Side-chain swaps in a minibinder against a UPF0235 protein

The target was the UPF0235 protein SAMN02745702_02688 from Desulfovibrionaceae.

Target sequence: MPLPEYAKQHDSEHWTLDVWVQPGAKKSQVEGLHDGCLKIRLMAPAVENKANKALVAFIAKELSLKKNKVQIFRGEKNRRKTVMVEAGAEPSWPV

Starting binder sequence: QTAIDQLEEHPKLKAEFERLAEEGKGLPAEEVAKAFDAYAARNGEPIKSKQMRSNHKVRLLELMNQ

All structures and effects on binding here are a model's predictions, presumably reasonable but not measured.

The first design made two swaps in the starting binder, Arg42Lys in helix 3 and Leu61Arg in helix 4. Arg42 had no lasting contact with the target, while Leu61 rested against target His10 and Asp11. Modelled in the complex, the variant seemed a far weaker binder. It could not be placed reliably, and neither swap could be blamed alone. The starting binder remained the template, the best design so far.

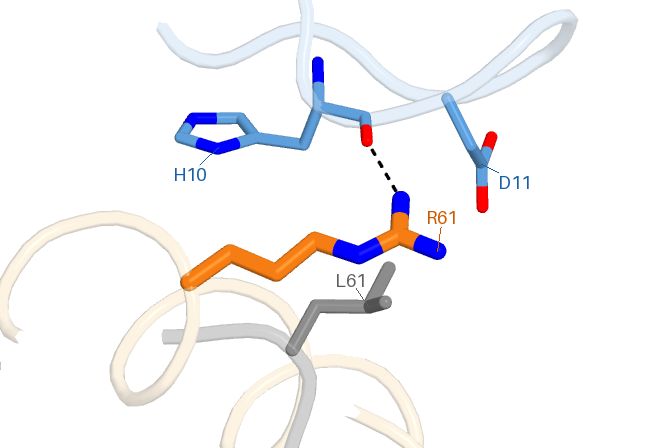
Leu61Arg beside target His10 and Asp11, with the old side chain in gray, the new one in orange and target residues in blue. Here and below, any dashes link polar atoms that lie close in one sampled model; some don't hold up in repeat predictions, and the text doesn't count them.

Asp5Phe changed a helix 1 residue that only grazed target Glu76. The swap was predicted to lower affinity. No dependable binding mode emerged, and the faint original contact did not explain the loss.

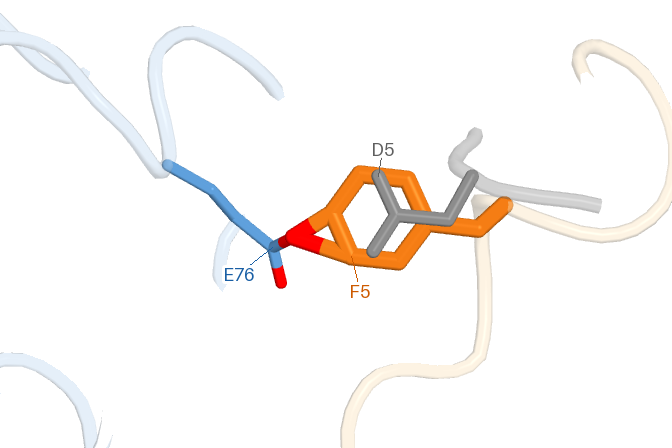
Asp5Phe near target Glu76.

Thr2Ser removed a methyl group from the binder's N-terminal loop, where Thr2 lay against target Glu76. Computed binding roughly paralleled that of the template. Serine only brushed Glu76, which suggested that the closer packing was worth little. Thr2 was kept.

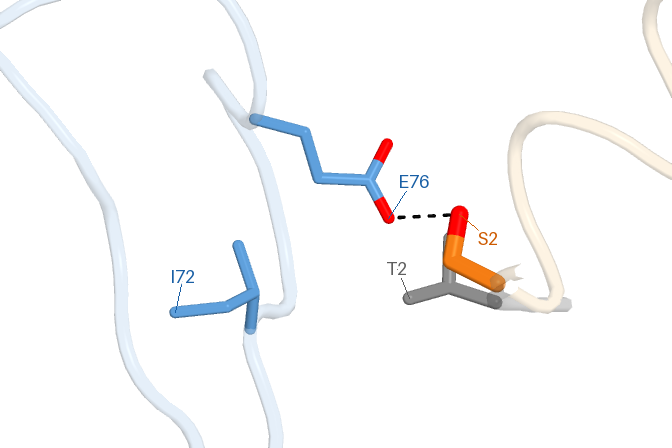
Thr2Ser with target Ile72 and Glu76.

Lys57Ala cut back a helix 4 lysine that formed a salt bridge with target Asp11. After the swap, the binder was expected to bind far more loosely. Its position on the target became uncertain. Alanine has neither the charge nor the reach to pair with Asp11, so the bridge may have helped anchor the helix.

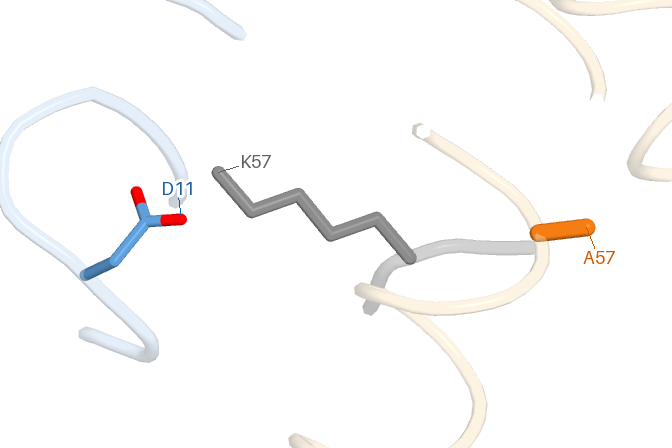
Lys57Ala beside target Asp11.

Next came Ser54Asp, at a helix 4 position that leaned on target His14. It helped predicted binding. Asp54 kept that packing and added a hydrogen bond to His14, though it sat near the like charge of target Glu86. Elsewhere, binder Thr2 gained a hydrogen bond to target Glu76, binder Lys50 no longer lay close to target Lys69, and binder Leu61 lost touch with target Asp11. The new hydrogen bonds plausibly outweighed the costs. This design became the template.

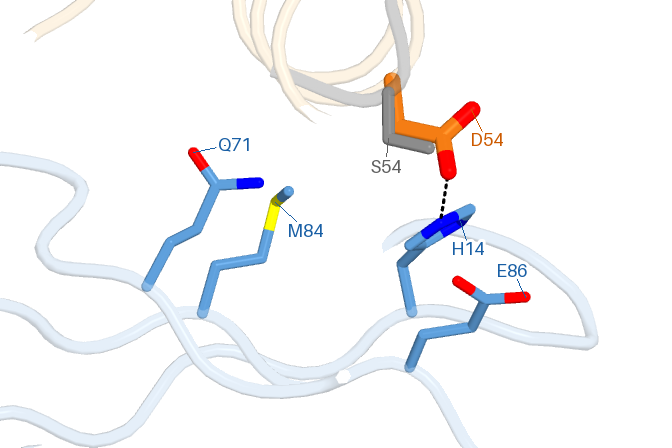
Ser54Asp among target His14, Gln71, Met84 and Glu86.

Glu62Lys reversed a charge in helix 4, where the glutamate touched target His10 and Phe73 and formed a salt bridge with target Arg74. The modelled variant appeared to be a much weaker binder. No convincing complex formed, probably because an attraction to Arg74 had become a repulsion.

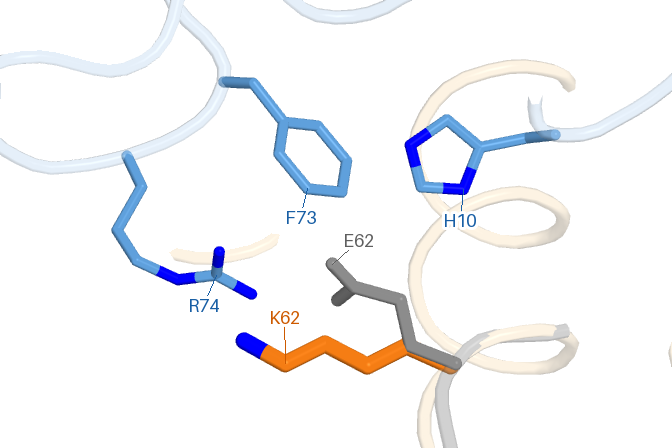
Glu62Lys laid onto the earlier design's pose, with target His10, Phe73 and Arg74.

Glu62Asp kept the charge but shortened the same side chain, the partner of target Arg74, by one carbon. The prediction marked this swap as affinity-lowering. Asp62 formed a salt bridge with target Lys8 and a hydrogen bond with target His10, giving up Phe73 and Arg74. Charge alone was apparently insufficient without glutamate's reach.

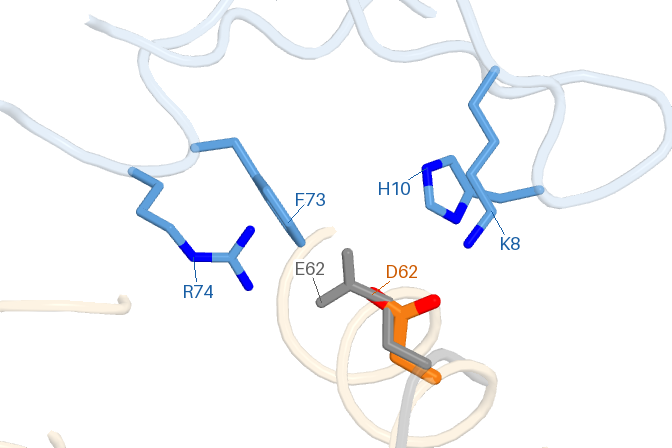
Glu62Asp with target Lys8, His10, Phe73 and Arg74.

Gln51Lys and Val58Phe were made together in helix 4. Gln51 hydrogen-bonded to the backbone of target Asn68 and, through its own backbone, to target Gln71. Val58 nestled among target His10, His14, Phe73 and Met84. In predicted binding, the variant greatly underperformed the template, and it had no trustworthy placement. The ring may have crowded the valine's site, but its effect could not be separated from the lysine's.

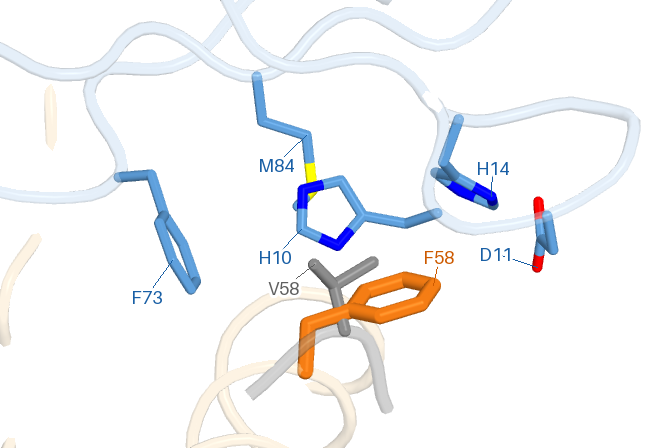
Val58Phe among target His10, Asp11, His14, Phe73 and Met84.

Glu62Asn put a short, neutral amide in place of the glutamate that contacted target His10, Phe73 and Arg74. With this swap, the binder was predicted to hold much more loosely. Asn62 made only a hydrogen bond to His10. Binder Thr2 also let go of target Glu76, and binder Leu61 of His10. Losing both charge and length may explain why asparagine fared worse than aspartate.

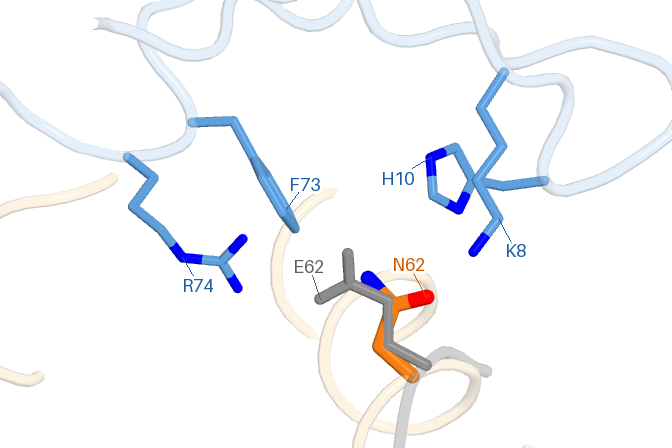
Glu62Asn with target Lys8, His10, Phe73 and Arg74.

The next design combined Asp54Glu and Lys57Gln. Asp54 touched and hydrogen-bonded to target His14, close to target Glu86, and Lys57 paired with target Asp11. The combination badly hurt computed binding and left the complex poorly defined. Loss of the positive charge would fit the Lys57Ala result, although the longer acid at position 54 may also have contributed.

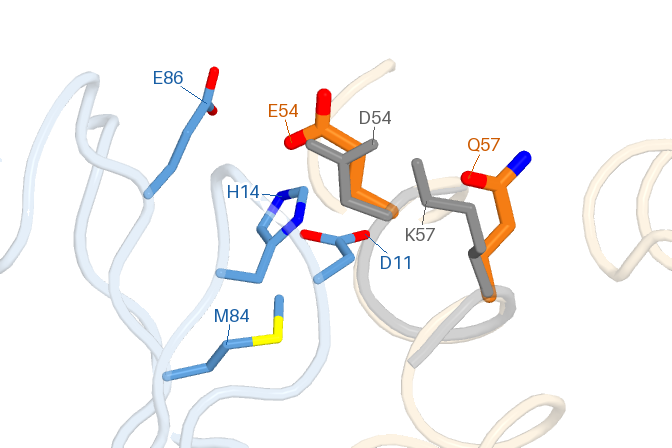
Asp54Glu and Lys57Gln laid onto the earlier design's pose, with target Asp11, His14, Met84 and Glu86.

Asn55Leu replaced a helix 4 amide that hydrogen-bonded to target Gln71 and lay against target Phe73. In the modelled complex, the variant seemed a stronger binder. Leu55 packed against target Gln71, Phe73 and Met84, and covering this largely nonpolar patch probably repaid the lost hydrogen bond. The binder's N-terminal contacts also shifted: Ala3 met target Ile72 and Glu76, Ile4 made a backbone-to-backbone hydrogen bond with Phe73, and Thr2 stopped packing against Glu76. The hydrogen bonds from binder Gln51 to target Asn68 and from binder Asp54 to target His14 disappeared. Leu55 joined Asp54 in the template.

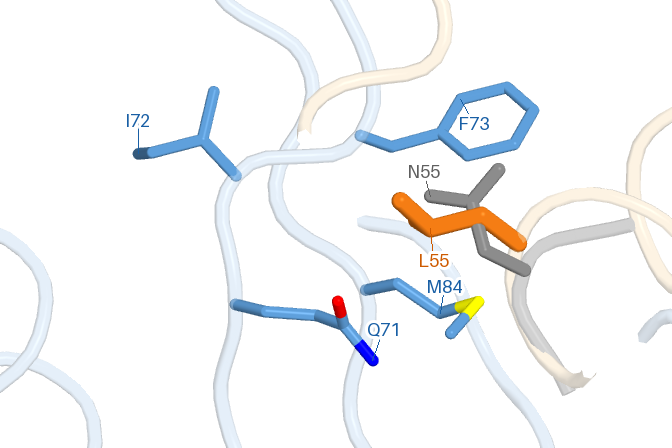
Asn55Leu with target Gln71, Ile72, Phe73 and Met84.

Pro46Ile and Arg59Tyr came as a pair. Pro46, in helix 3, made no consistent target contact, while Arg59, in helix 4, rested on target Phe73 near the like charge of target Arg74. The pair was predicted to enhance affinity greatly. Tyr59 stayed on Phe73 without the charge conflict, and Ile46 remained out of steady contact. Binder Gln1 gained a backbone hydrogen bond to target Glu76 and binder Thr2 settled against Phe73 and Glu76, while the recent Ala3 and Ile4 contacts were lost. Relief of repulsion was one plausible cause and removal of a proline from a helix another, but neither swap was tested alone. Both entered the template.

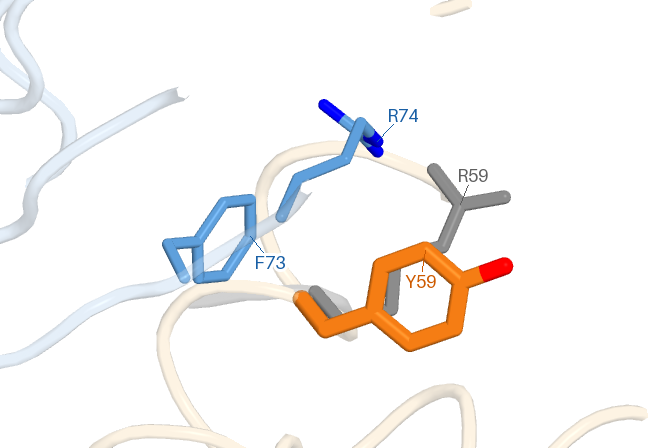
Arg59Tyr beside target Phe73 and Arg74.

Val58Tyr put a phenol ring where valine sat among target His10, His14, Phe73 and Met84. Modelled binding fell far short of the template's. Tyr58 kept those neighbours, reached target Asp11 and hydrogen-bonded to both Asp11 and His14. However, binder Gln51 lost its backbone hydrogen bond to target Gln71, binder Leu55 lost Met84, and binder Leu61 lost His10. The larger side chain seemed to gain its contacts at the expense of the rest of the helix.

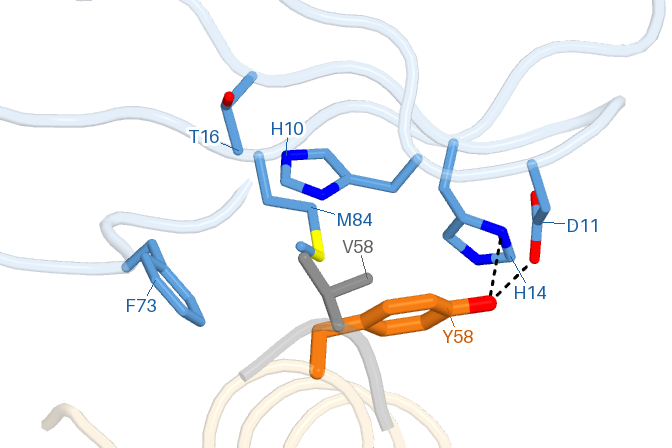
Val58Tyr among target His10, Asp11, His14, Thr16, Phe73 and Met84.

Val58Trp brought an indole to the same cluster of target histidines, Phe73 and Met84. Afterwards the binder was expected to bind far less tightly. No reliable arrangement was found, consistent with a site too shallow for a large aromatic residue.

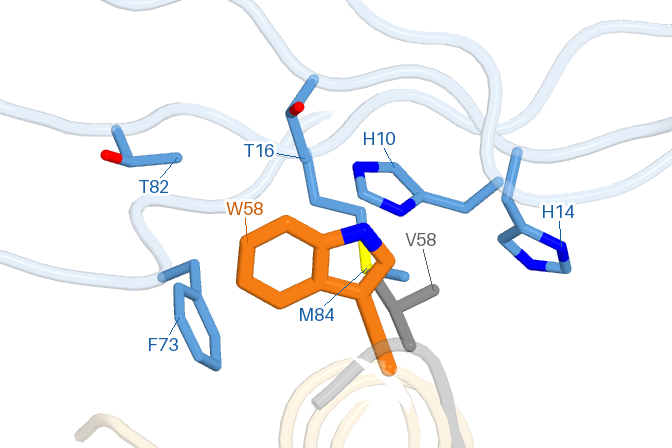
Val58Trp among target His10, His14, Thr16, Phe73, Thr82 and Met84.

Then came Glu62Trp, replacing a glutamate that in this template touched target Phe73 and paired with target Arg74. It hurt predicted binding. Trp62 lay across target His10, Phe73 and Arg74. Binder Asp54 regained its packing and hydrogen bond with target His14, while binder Gln51 lost its backbone hydrogen bond to target Gln71. Broader packing presumably made up for only part of the missing salt bridge.

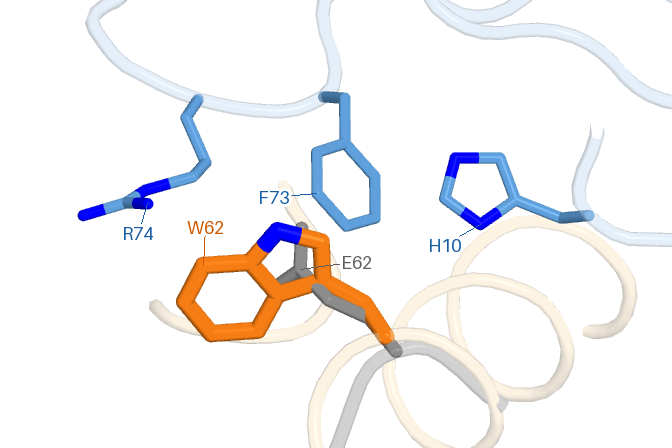
Glu62Trp with target His10, Phe73 and Arg74.

Lys34Ala shortened a helix 3 residue with no persistent target contact. Modelled with the target, the variant looked like a much weaker binder. Ala34 made no steady contact either. Binder Asp54 gained a hydrogen bond to target His14, and binder Glu62 slipped off target Phe73. These small changes did not explain so large a loss.

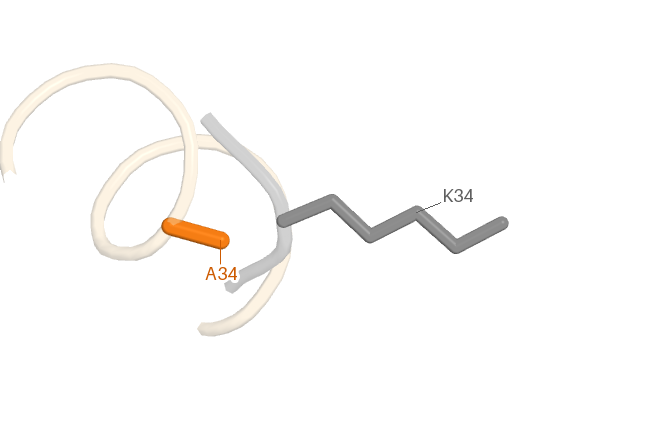
Lys34Ala, with the old binder laid onto the new pose and no target residue close enough to draw.

Lys50Arg exchanged basic residues at a helix 4 position that formed a salt bridge with target Glu86. The swap was computed to leave affinity about the same. Arg50 kept the bridge while coming near the like charge of target Lys69, so either positive side chain seemed to serve. The template kept Lys50.

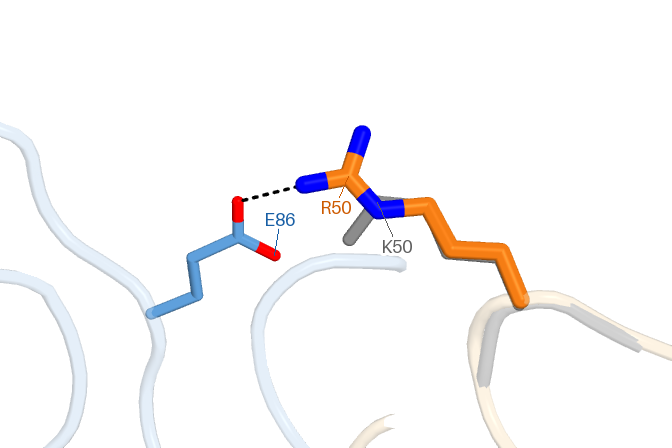
Lys50Arg beside target Glu86.

Gln51Asp changed a residue that leaned on target Gln71 and hydrogen-bonded to it through the binder's backbone. Predicted binding was about level with the template's. Asp51 kept both contacts, probably because a backbone hydrogen bond asks little of the side chain. Gln51 was retained.

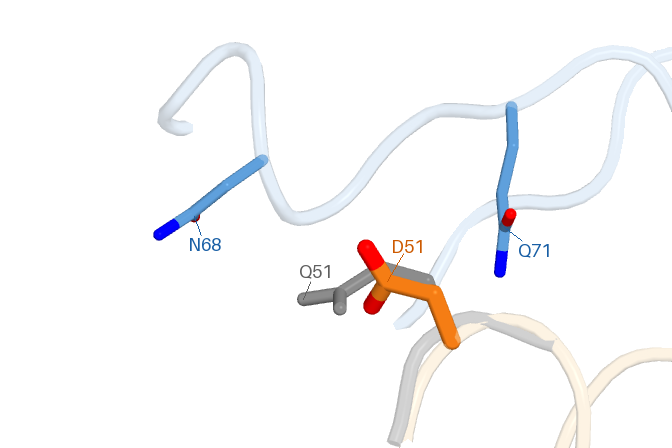
Gln51Asp with target Asn68 and Gln71.

Leu61Lys put a charge in place of the leucine lying against target His10 and Asp11. After this swap, the binder was predicted to bind far more loosely, and its placement was unresolved. Although Asp11 offered an opposite charge, the site seemed to prefer leucine's nonpolar packing, in line with the earlier design containing Leu61Arg.

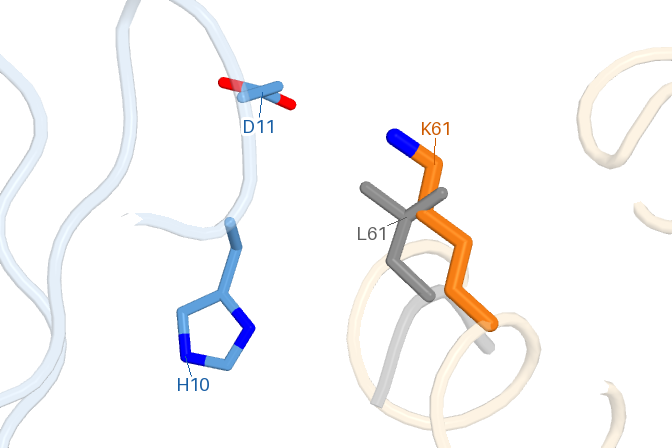
Leu61Lys beside target His10 and Asp11.

The best design overall carried Pro46Ile, Ser54Asp, Asn55Leu and Arg59Tyr. It was predicted to bind far better than the starting binder, with a confidently modelled interface.

Final binder sequence: QTAIDQLEEHPKLKAEFERLAEEGKGLPAEEVAKAFDAYAARNGEIIKSKQMRDLHKVYLLELMNQ

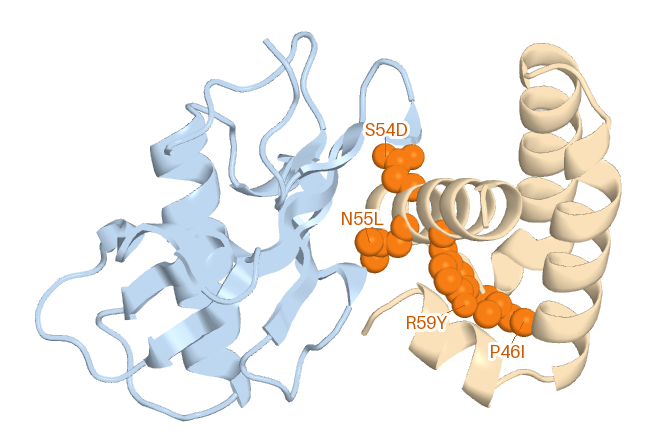
The whole final complex, with the target in pale blue, the binder in pale orange and the side chains that differ from the start as orange spheres.

Taken together, the predictions favored a binder that laid helix 4 across the target's strands, with its N-terminus resting near target Phe73, Arg74 and Glu76. At the centre they favored aliphatic side chains over target Phe73 and Met84: leucine at binder position 55 and a compact valine at 58, flanked by leucine at 61 against target His10. Tyrosine at binder position 59 was favored together with isoleucine at 46. Around this core, the preferred binder residues were glutamate at 62, long enough to reach target Arg74, aspartate at 54, and either lysine or arginine at 50, facing target Glu86. Binder Lys57 also seemed worth keeping, although its early bridge to target Asp11 was not among the final contacts. Binder positions 2 and 51 tolerated serine and aspartate, respectively.

The predictions argued against aromatic bulk at binder position 58, a positive charge at 61, and shortening, neutralizing or reversing the acid at 62. They also disfavored Asp5Phe and Lys34Ala, so a binder residue with little or no target contact was not necessarily free to change.